Biochemist: The target is a Tsi6 domain-containing protein from Pseudomonas: MITIRSTQMDALQRERYLKYARRLVPEVQNSCSVMVQAETENTLLEKILLNLQQAEQYGLFEDRHTKVFVECCFLLGADFHLQPDINKVLNSEGLTADMKVFQMLKKIDASFI

The starting design is an antibody Fv, with each chain numbered sequentially: VH: EVQLQESGPSLVKPSQTLSLTCSVTGDSITRRAWSWIRKFPGNKLEYMGYINSKGIGNYHPSLKSRISITRDTSKNQHYLQLSSVTTEDTATYYCANKKLDYWGEGTLVTVSA VL: DIVLTQSPATLSVTPGDSVSLSCRASQSLYKVLHWYQQKSHESPRLLIKYADELQSGIPSRFSGSGSGTDFTLSINSVETEDFGMYFCQQSSVSLSTFGGGTKLEIK

Predicted structure:
């Protein structure tokens, strides 16, 4: 029964996650319009879900943090977070999520050529 | 030292397209992102948009139907085009890098019949 | 759009006064807020980056503070060359926005 209960909790968490990702679709269409103008809503949703999963691996869970990470993926490329200075910040064990986002944005601003 | 200079017409008629050039010296335009900003009479600044290092533009939502920011890497120039202008587009136009720590001198564009 | 509200719209002072200018954001900027000065017939000049980092070449009488939604630019002992417009600007990876500006003028 533990396995069944764990699967039910995963499904509830996934449903909430999808609900948030669907709310992000129009926000990304507005803020990243040129980058996503050729994307269908379904394709955009799939990309957002992948970006949210990646943000979670860096310890970014709250809407204000994950929205920024997702926007970076569309504006700078899905692999922007792999740039060495940015990746080092995102993997830092000593930074809060707020500090990770601030330092990430600062590195993007300094290194975005 | 990065330097920027705007050029283009000082007078444009309503309904025409405003076309401005930003000439960049001291770095390749493919290594940075570049912005256009305008200052209205009454000292209000508007960030119009930018072109990223890969040549992709992102624009102010109020302008996105009328604005295009493009580049010519062989001339090390980027360009602003604003279509269907009205007298409300009268402003001083600046080019800058995306960080806004290097600015051109600005060029006053008057839209008048 | 992230809205930046600057206050006051106009601040009249005598040289030697110390002043503070306010910028309030419609959502958290963390510390990604910058301050610019623009004098008549000049391009904007960056004063403070990332809320509190003084730009190279800017006099130490300028300082910044704040995080989140409330930010302050301070000028200790205003000099005659300081009169002009002051703007705050946020620089998220989406589209930047400017505040409406504060005019610093001689009393």
């Amino acid at each position: 029964m533990i396995t069944i209960r764990s699967t039910q909790m995963d499904a509830l968490q996934r449903e909430r996650y999808l609900k948030y990702a669907r709310r992000l679709v129009p926000e990304v269409q507005n803020s990243c319009s040129v980058m996503v103008q050729a994307e269908t809503e379904n394709t955009l949703l799939e990309k957002i879900l992948l970006n949210l999963q990646q943000a979670e691996q860096y310890g970014l869970f709250e809407d204000r943090h994950t929205k920024v990470f997702v926007e970076c993926c569309f504006l700078l490329g899905a692999d922007f977070h792999l740039q060495p200075d940015i990746n080092k910040v995102l993997n830092s064990e000593g930074l809060t999520a707020d500090m990770k986002v601030f330092q990430m944005l600062k590195k993007i601003d300094a290194s975005f050529i | 030292e990065v330097q920027l200079q705007e050029s283009g017409p000082s007078l444009v008629k309503p309904s025409q397209t405003l076309s401005l050039t930003c000439s960049v010296t001291g770095d390749s335009i493919t290594r940075r992102a570049w912005s256009w900003i305008r200052k209205f009479p009454g000292n209000k600044l508007e960030y119009m948009g930018y072109i990223n290092s890969k040549g992709i533009g992102n624009y102010h939502p109020s302008l996105k139907s009328r604005i295009s920011i493009t580049r010519d890497t062989s001339k090390n120039q980027h360009y602003l085009q604003l279509s269907s202008v009205t007298t409300e587009d009268t402003a001083t136009y600046y080019c800058a890098n995306k960080k806004l720590d290097y600015w051109g001198e600005g060029t006053l564009v008057t839209v008048s019949a | 759009d992230i809205v930046l509200t600057q206050s006051p719209a106009t601040l009249s002072v005598t040289p030697g006064d110390s002043v503070s200018l306010s910028c309030r954001a419609s959502q958290s900027l963390y510390k990604v807020l910058h301050w610019y000065q623009q004098k008549s017939h000049e391009s904007p000049r960056l004063l403070i980056k990332y809320a509190d980092e003084l730009q190279s070449g800017i006099p130490s009488r300028f300082s910044g503070s704040g995080s989140g939604t409330d930010f302050t630019l301070s000028i200790n002992s205003v000099e005659t060359e300081d009169f002009g417009m002051y703007f705050c600007q946020q620089s998220s990876v989406s589209l930047s926005t400017f505040g409406g500006g504060t005019k610093l003028e001689i009393k």

Where does it sit?

Structural biologist: On a mostly helical surface. Light Tyr30, Lys31, Val32 and Tyr50 surround target Phe102, and light Val93 meets target Cys72, Leu75 and Ile108. Heavy CDR-H2 lies against target Ser31, Val34 and Met35, while heavy Lys99 touches target Asp109. Every structure and outcome here is computed by a prediction model, with nothing measured in a lab.

Biochemist: Take that design as the template, the best so far. What does heavy Ser53Ala + light Val93Trp do?

Structural biologist: It is predicted to be deleterious. In CDR-L3, tryptophan trades target Cys72 and Ile108 for Val68, Leu105 and a hydrogen bond to Glu71, keeping Leu75. The ring may be too bulky for valine's place, though heavy 53 also loses a faint contact with the target's tail.

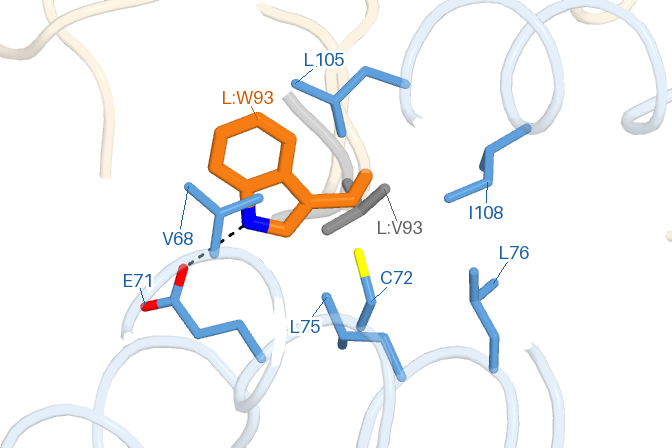
Light Val93Trp near target Cys72, Leu75 and Ile108, with the old side chain gray, the new one orange and target residues blue. Here and below, any dashes link polar atoms that lie close in one sampled model; the text follows the consensus of the predictions, so the two can differ.

Biochemist: And heavy Lys99Arg + light Lys31Pro?

Structural biologist: The modelled interaction gets much stronger, and this becomes the template. Heavy 99, in CDR-H3, still touches target Asp109, and light 31, in CDR-L1, still touches Phe102. Light Tyr30 exchanges target His65 for Leu105. Such small shifts hardly explain the gain. Proline may stiffen its loop and arginine offers more hydrogen-bond donors, but neither can take sole credit.

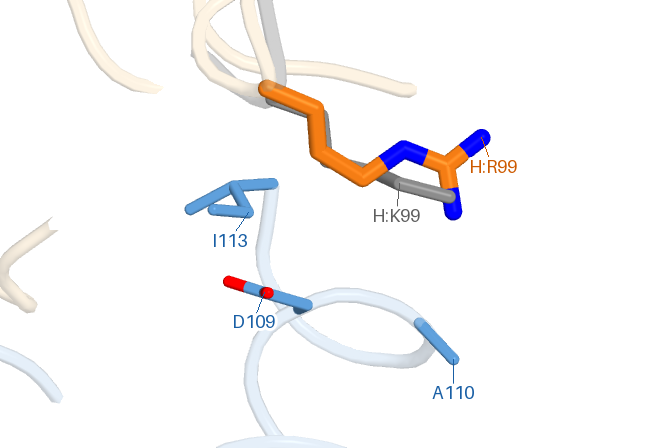
Heavy Lys99Arg with target Asp109, Ala110 and Ile113.

Biochemist: What about heavy Ala33Met + light Val93Leu?

Structural biologist: The predicted effect is neutral, so the template stays. Heavy 33, in CDR-H1, moves from target Ile113 to Phe112. Leucine keeps target Cys72 and Leu75, loses Leu76 and adds Glu71, Leu105 and Ile108. This greasy patch seems to tolerate a slightly larger aliphatic residue.

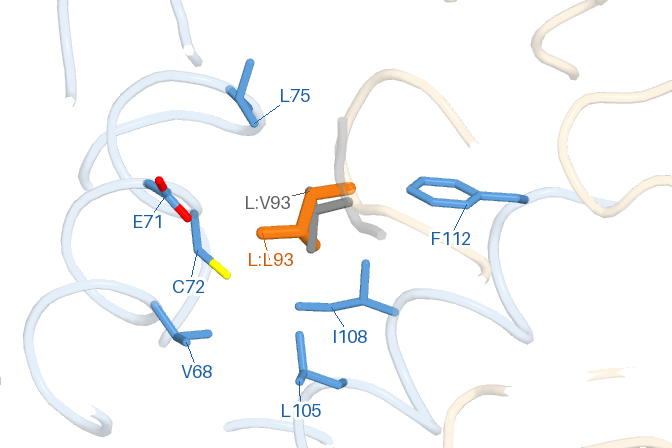
Light Val93Leu among target Cys72, Leu75, Leu105 and Ile108.

Biochemist: How does heavy Arg32Ala + light Ser94Ile fare?

Structural biologist: It too is predicted to be neutral. Heavy 32 gives up target Ile113 and only grazes Phe112. Light 94 swaps a hydrogen bond to the target Ser31 backbone for packing against Ser31, Glu71 and Leu75. Losses and gains may cancel.

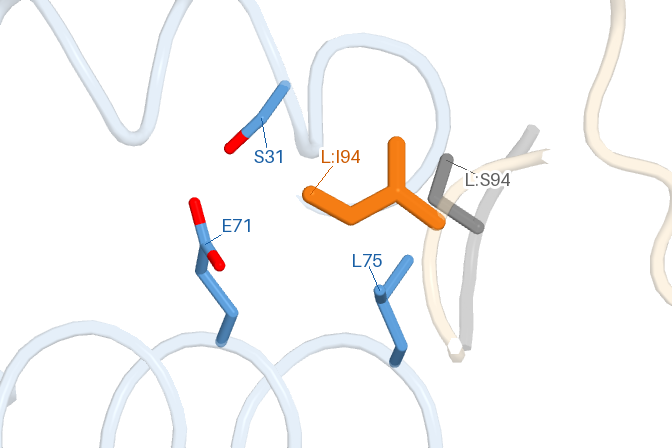
Light Ser94Ile beside target Ser31, Glu71 and Leu75.

Biochemist: Suppose we make heavy Lys98Met + light Tyr50Thr.

Structural biologist: The modelled interaction gets much weaker. Light Tyr50, in CDR-L2, lies against target Phe102 and Lys106 and hydrogen-bonds to Asp109, whereas threonine reaches only Lys106. Heavy 98 also loses its hold on target Ile113, so either change could be costly.

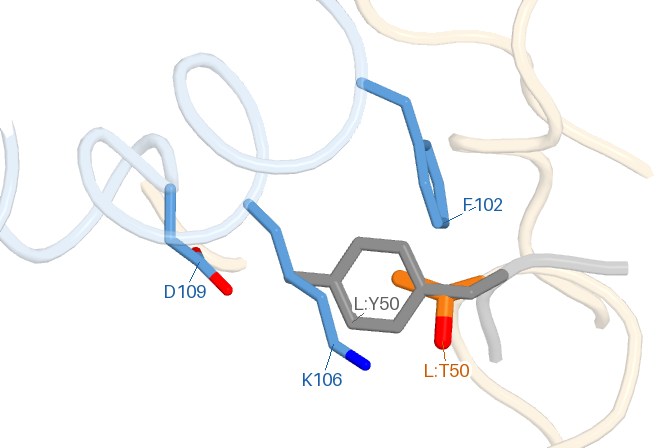
Light Tyr50Thr with target Phe102, Lys106 and Asp109.

Biochemist: And heavy Arg99Gly + light Tyr30Lys?

Structural biologist: The predicted effect is strongly negative. The model cannot place the antibody reliably, so there are no new contacts to read. The pair removes the arginine beside target Asp109 and a tyrosine that hydrogen-bonds to target Asp98 while covering Val101, Phe102 and Leu105.

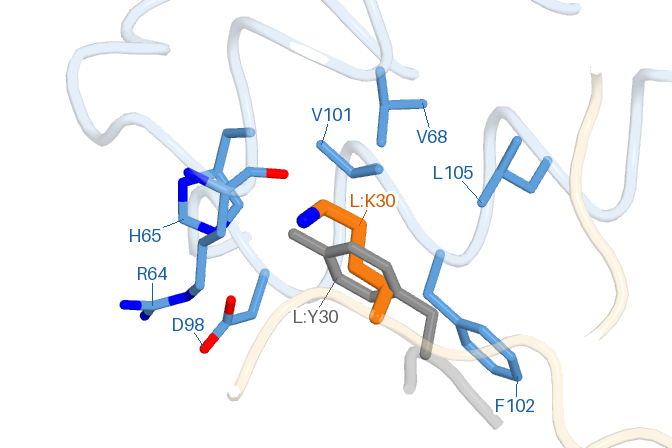
Light Tyr30Lys with target Asp98, Val101, Phe102 and Leu105.

Biochemist: What does light Tyr50Ser do alone?

Structural biologist: It is predicted to be deleterious. Serine loses target Phe102 and Asp109 and just brushes Lys106. Light His34 and Ser91 pick up hydrogen bonds to Asp109, but apparently cannot replace the ring and its long reach.

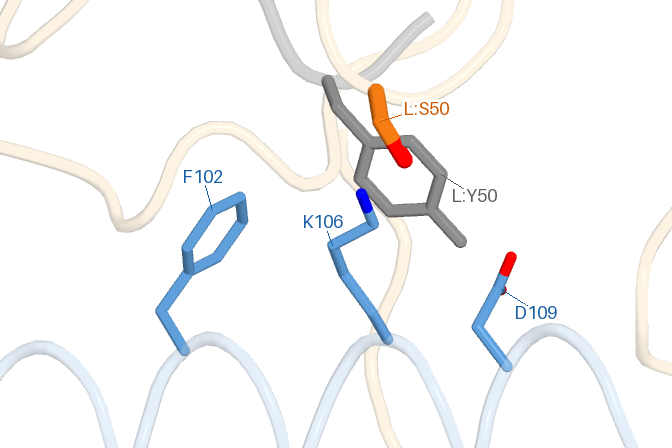
Light Tyr50Ser with target Phe102, Lys106 and Asp109.

Biochemist: And light Tyr50Arg?

Structural biologist: That is predicted to be strongly deleterious. Arginine forms a salt bridge with target Asp109, but loses Phe102 and puts a positive charge against Lys106. The salt bridge from light Glu53 to Lys106 also disappears. Tyrosine probably suits this spot because it can serve both charged neighbours while remaining uncharged.

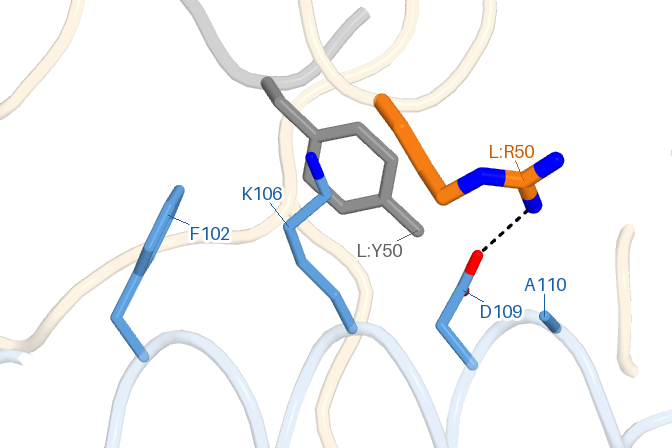
Light Tyr50Arg near target Phe102, Lys106 and Asp109.

Biochemist: What happens with heavy Ala33Gln?

Structural biologist: The predicted effect is positive, giving a new template. Heavy 33 shifts from target Ile113 to Phe112, and its neighbours engage too. Heavy Lys98 meets Phe112, heavy Arg99 forms a backbone-to-backbone hydrogen bond with it, and heavy Arg32 bonds to the Ile113 backbone. A better-seated target tail seems to outweigh the lost contacts of light Tyr50 with Phe102 and light Ser94 with Ser31.

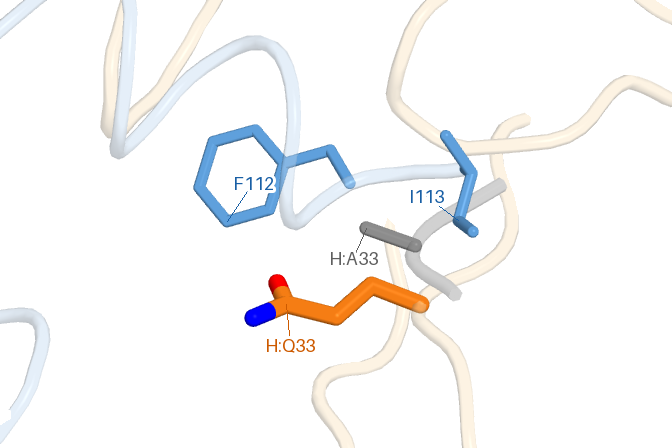
Heavy Ala33Gln beside target Phe112 and Ile113.

Biochemist: How about heavy Asn97Arg, in CDR-H3?

Structural biologist: The modelled interaction is about unchanged, and the template stands. Asparagine rests against target Ile113, which arginine only skims. Heavy Lys98 moves over to Ile113 and heavy Gln33 loses Phe112, so the tail contacts rearrange without a net gain.

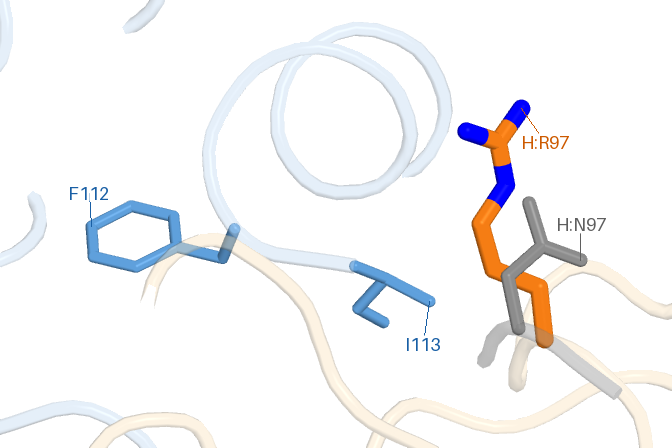
Heavy Asn97Arg near target Phe112 and Ile113.

Biochemist: And light Tyr30Lys + light Pro31Leu?

Structural biologist: The pair is predicted to be neutral. Lysine touches target Asp98, Met99 and Phe102, giving up Val101, Leu105 and the hydrogen bond, while leucine makes little contact with Phe102. Heavy CDR-H2 gains contacts with target Ser31 and Val34, perhaps compensating. Since lysine is tolerated here, heavy Arg99Gly looks the likelier cause of the earlier loss of pose, although the backgrounds differ.

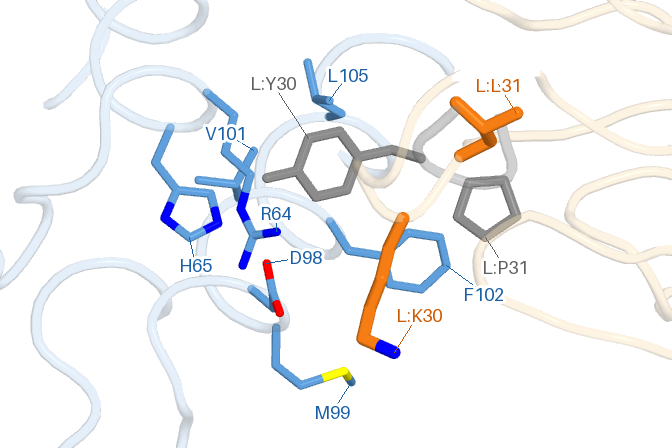
Light Tyr30Lys + light Pro31Leu with target Asp98, Met99 and Phe102.

Biochemist: What comes of heavy Asn58Asp + light Val93Asp?

Structural biologist: A large negative predicted effect. Heavy 58 stays at the fringe of target Val34 and Leu75. Light 93 abandons target Cys72, Leu75, Leu76 and Ile108 and brings a negative charge close to Glu71. Lost hydrophobic packing plus repulsion is the likely reason, though the trial does not separate the changes.

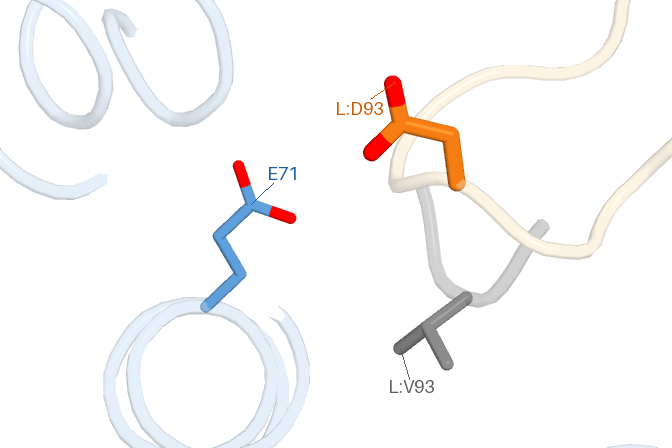
Light Val93Asp near target Glu71, with the old binder laid onto the new pose.

Biochemist: And heavy Gly57Asp + light Tyr30Glu?

Structural biologist: The modelled interaction gets weaker. Heavy 57 has only a glancing contact with target Val34 either way. Glutamate keeps target Val101 and Leu105 but loses Phe102, and faces Asp98 with a like charge where tyrosine made a hydrogen bond. That may be why it fares worse than lysine, though replacing glycine could also strain CDR-H2.

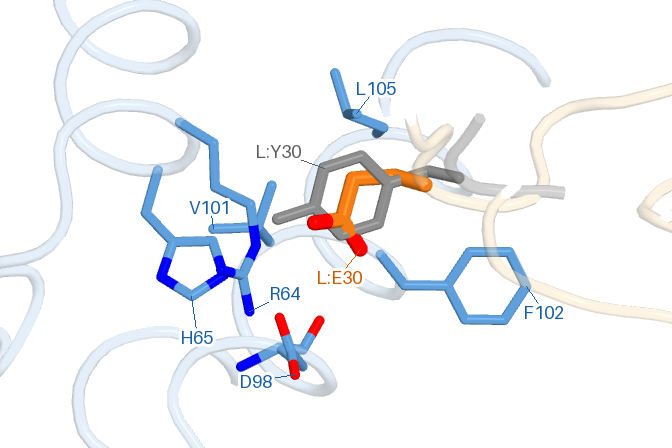
Light Tyr30Glu with target Asp98, Val101, Phe102 and Leu105.

Biochemist: What about heavy Lys54Asp + heavy Lys98Arg?

Structural biologist: This is predicted to be beneficial and is carried forward as the template. Heavy 54, in CDR-H2, has no stable contact before or after. Heavy 98 stays on target Phe112, where a flat guanidinium group could suit the aromatic ring. Heavy Arg99 gains a hydrogen bond to the target Ala110 backbone, while heavy Arg32 loses its bond to Ile113. Which change matters is unresolved.

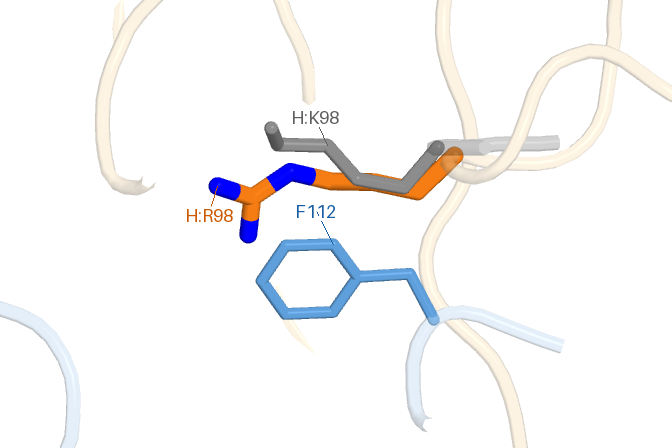
Heavy Lys98Arg beside target Phe112.

Biochemist: And light Tyr30Phe + light Glu53Asp?

Structural biologist: The predicted effect is negative. Phenylalanine keeps the packing and adds target Arg64 and His65, but has no hydroxyl to bond to Asp98. The shorter aspartate, in CDR-L2, loses the salt bridge to target Lys106. Both changes look conservative, yet each removes a polar link.

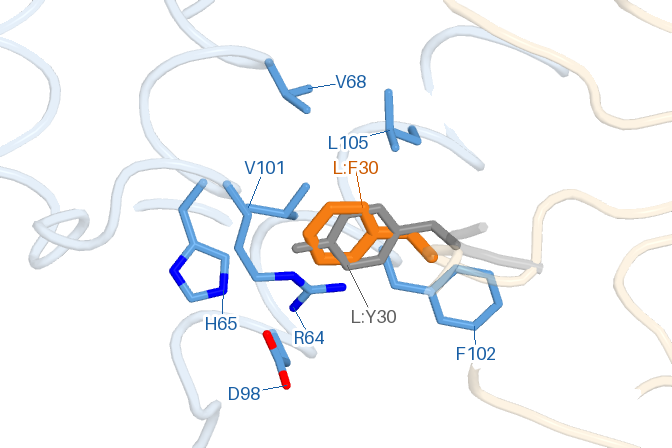
Light Tyr30Phe with target Arg64, His65, Asp98 and Phe102.

Biochemist: How does heavy Gln33Leu fare?

Structural biologist: The modelled interaction becomes much weaker. Leucine leaves target Phe112 and scarcely reaches Ile113. Heavy Arg98 also loses Phe112, and heavy Arg99 its bond to Ala110. Unbranched methionine was tolerated in an earlier pair, so branching near the backbone may be what unsettles the tail.

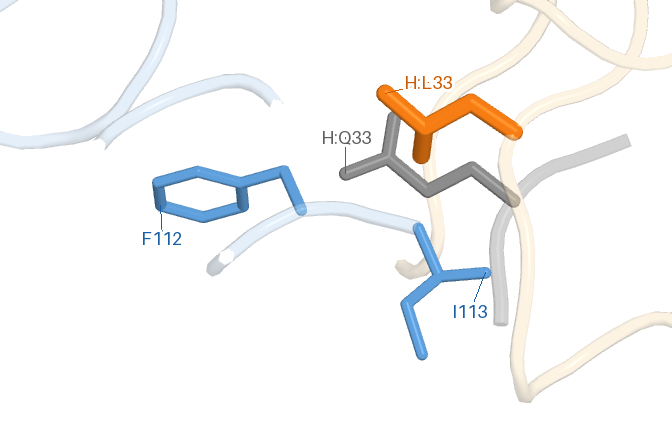
Heavy Gln33Leu near target Phe112 and Ile113.

Biochemist: And heavy Gln33Ile + light Ser91Lys?

Structural biologist: It is predicted to be strongly deleterious. Isoleucine still touches target Phe112, and light 91, in CDR-L3, turns its hydrogen bond with target Asp109 into a salt bridge. However, heavy Arg99 loses its packing against Ala110, and its backbone-to-backbone bond with Phe112 gives way to a different hydrogen bond. Either the branched residue or a lysine crowding Asp109 could be responsible.

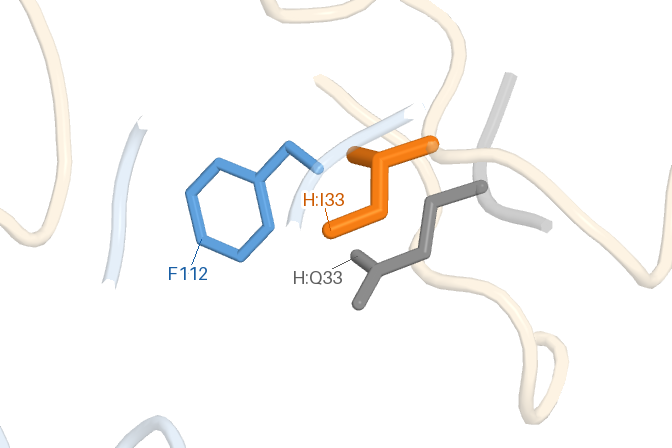
Heavy Gln33Ile beside target Phe112.

Biochemist: Which design comes out best overall?

Structural biologist: The one with heavy Ala33Gln + heavy Lys54Asp + heavy Lys98Arg + heavy Lys99Arg + light Lys31Pro. Its modelled interaction is much stronger than the starting design's, and its interface is predicted with confidence: VH: EVQLQESGPSLVKPSQTLSLTCSVTGDSITRRQWSWIRKFPGNKLEYMGYINSDGIGNYHPSLKSRISITRDTSKNQHYLQLSSVTTEDTATYYCANRRLDYWGEGTLVTVSA VL: DIVLTQSPATLSVTPGDSVSLSCRASQSLYPVLHWYQQKSHESPRLLIKYADELQSGIPSRFSGSGSGTDFTLSINSVETEDFGMYFCQQSSVSLSTFGGGTKLEIK

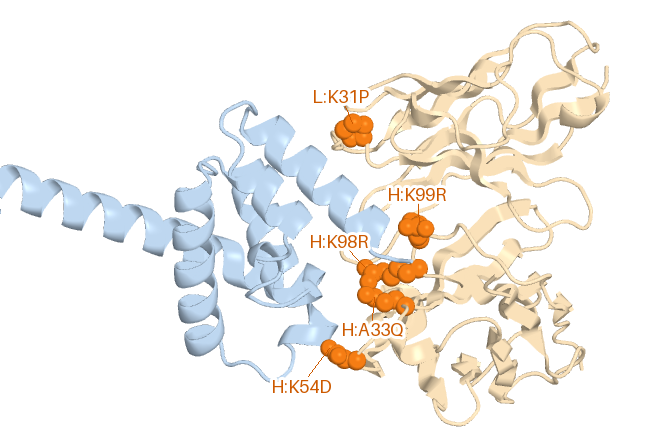
The whole final complex, with the target pale blue, the binder pale orange and side chains that differ from the start as orange spheres.

Biochemist: So what does this target want from a binder?

Structural biologist: The predictions favor three things. First, a close fit to the helix from target Asp98 to Asp109. Light Tyr50 is the best-supported choice, with light Glu53 pairing with target Lys106, and uncharged light His34 and Ser91 bonding to Asp109. Light Tyr30, Pro31 and Val32 cover target Phe102, though positions 30 and 31 allow some variation.

Second, a modest aliphatic residue, valine or leucine, at light 93 against target Cys72 and Leu75.

Third, a grip on the target's tail at Phe112 and Ile113, through unbranched glutamine at heavy 33 and arginines at heavy 98 and 99.

They disfavor small or positive residues at light 50 and leucine at heavy 33. On the weaker evidence of paired changes, they also disfavor isoleucine at heavy 33, glycine at heavy 99, tryptophan at light 93, and acidic residues facing target Glu71 or Asp98. Both designs that put a salt bridge from light 50 or 91 onto Asp109 are predicted to be much weaker, so a new charge pair is no substitute for fit.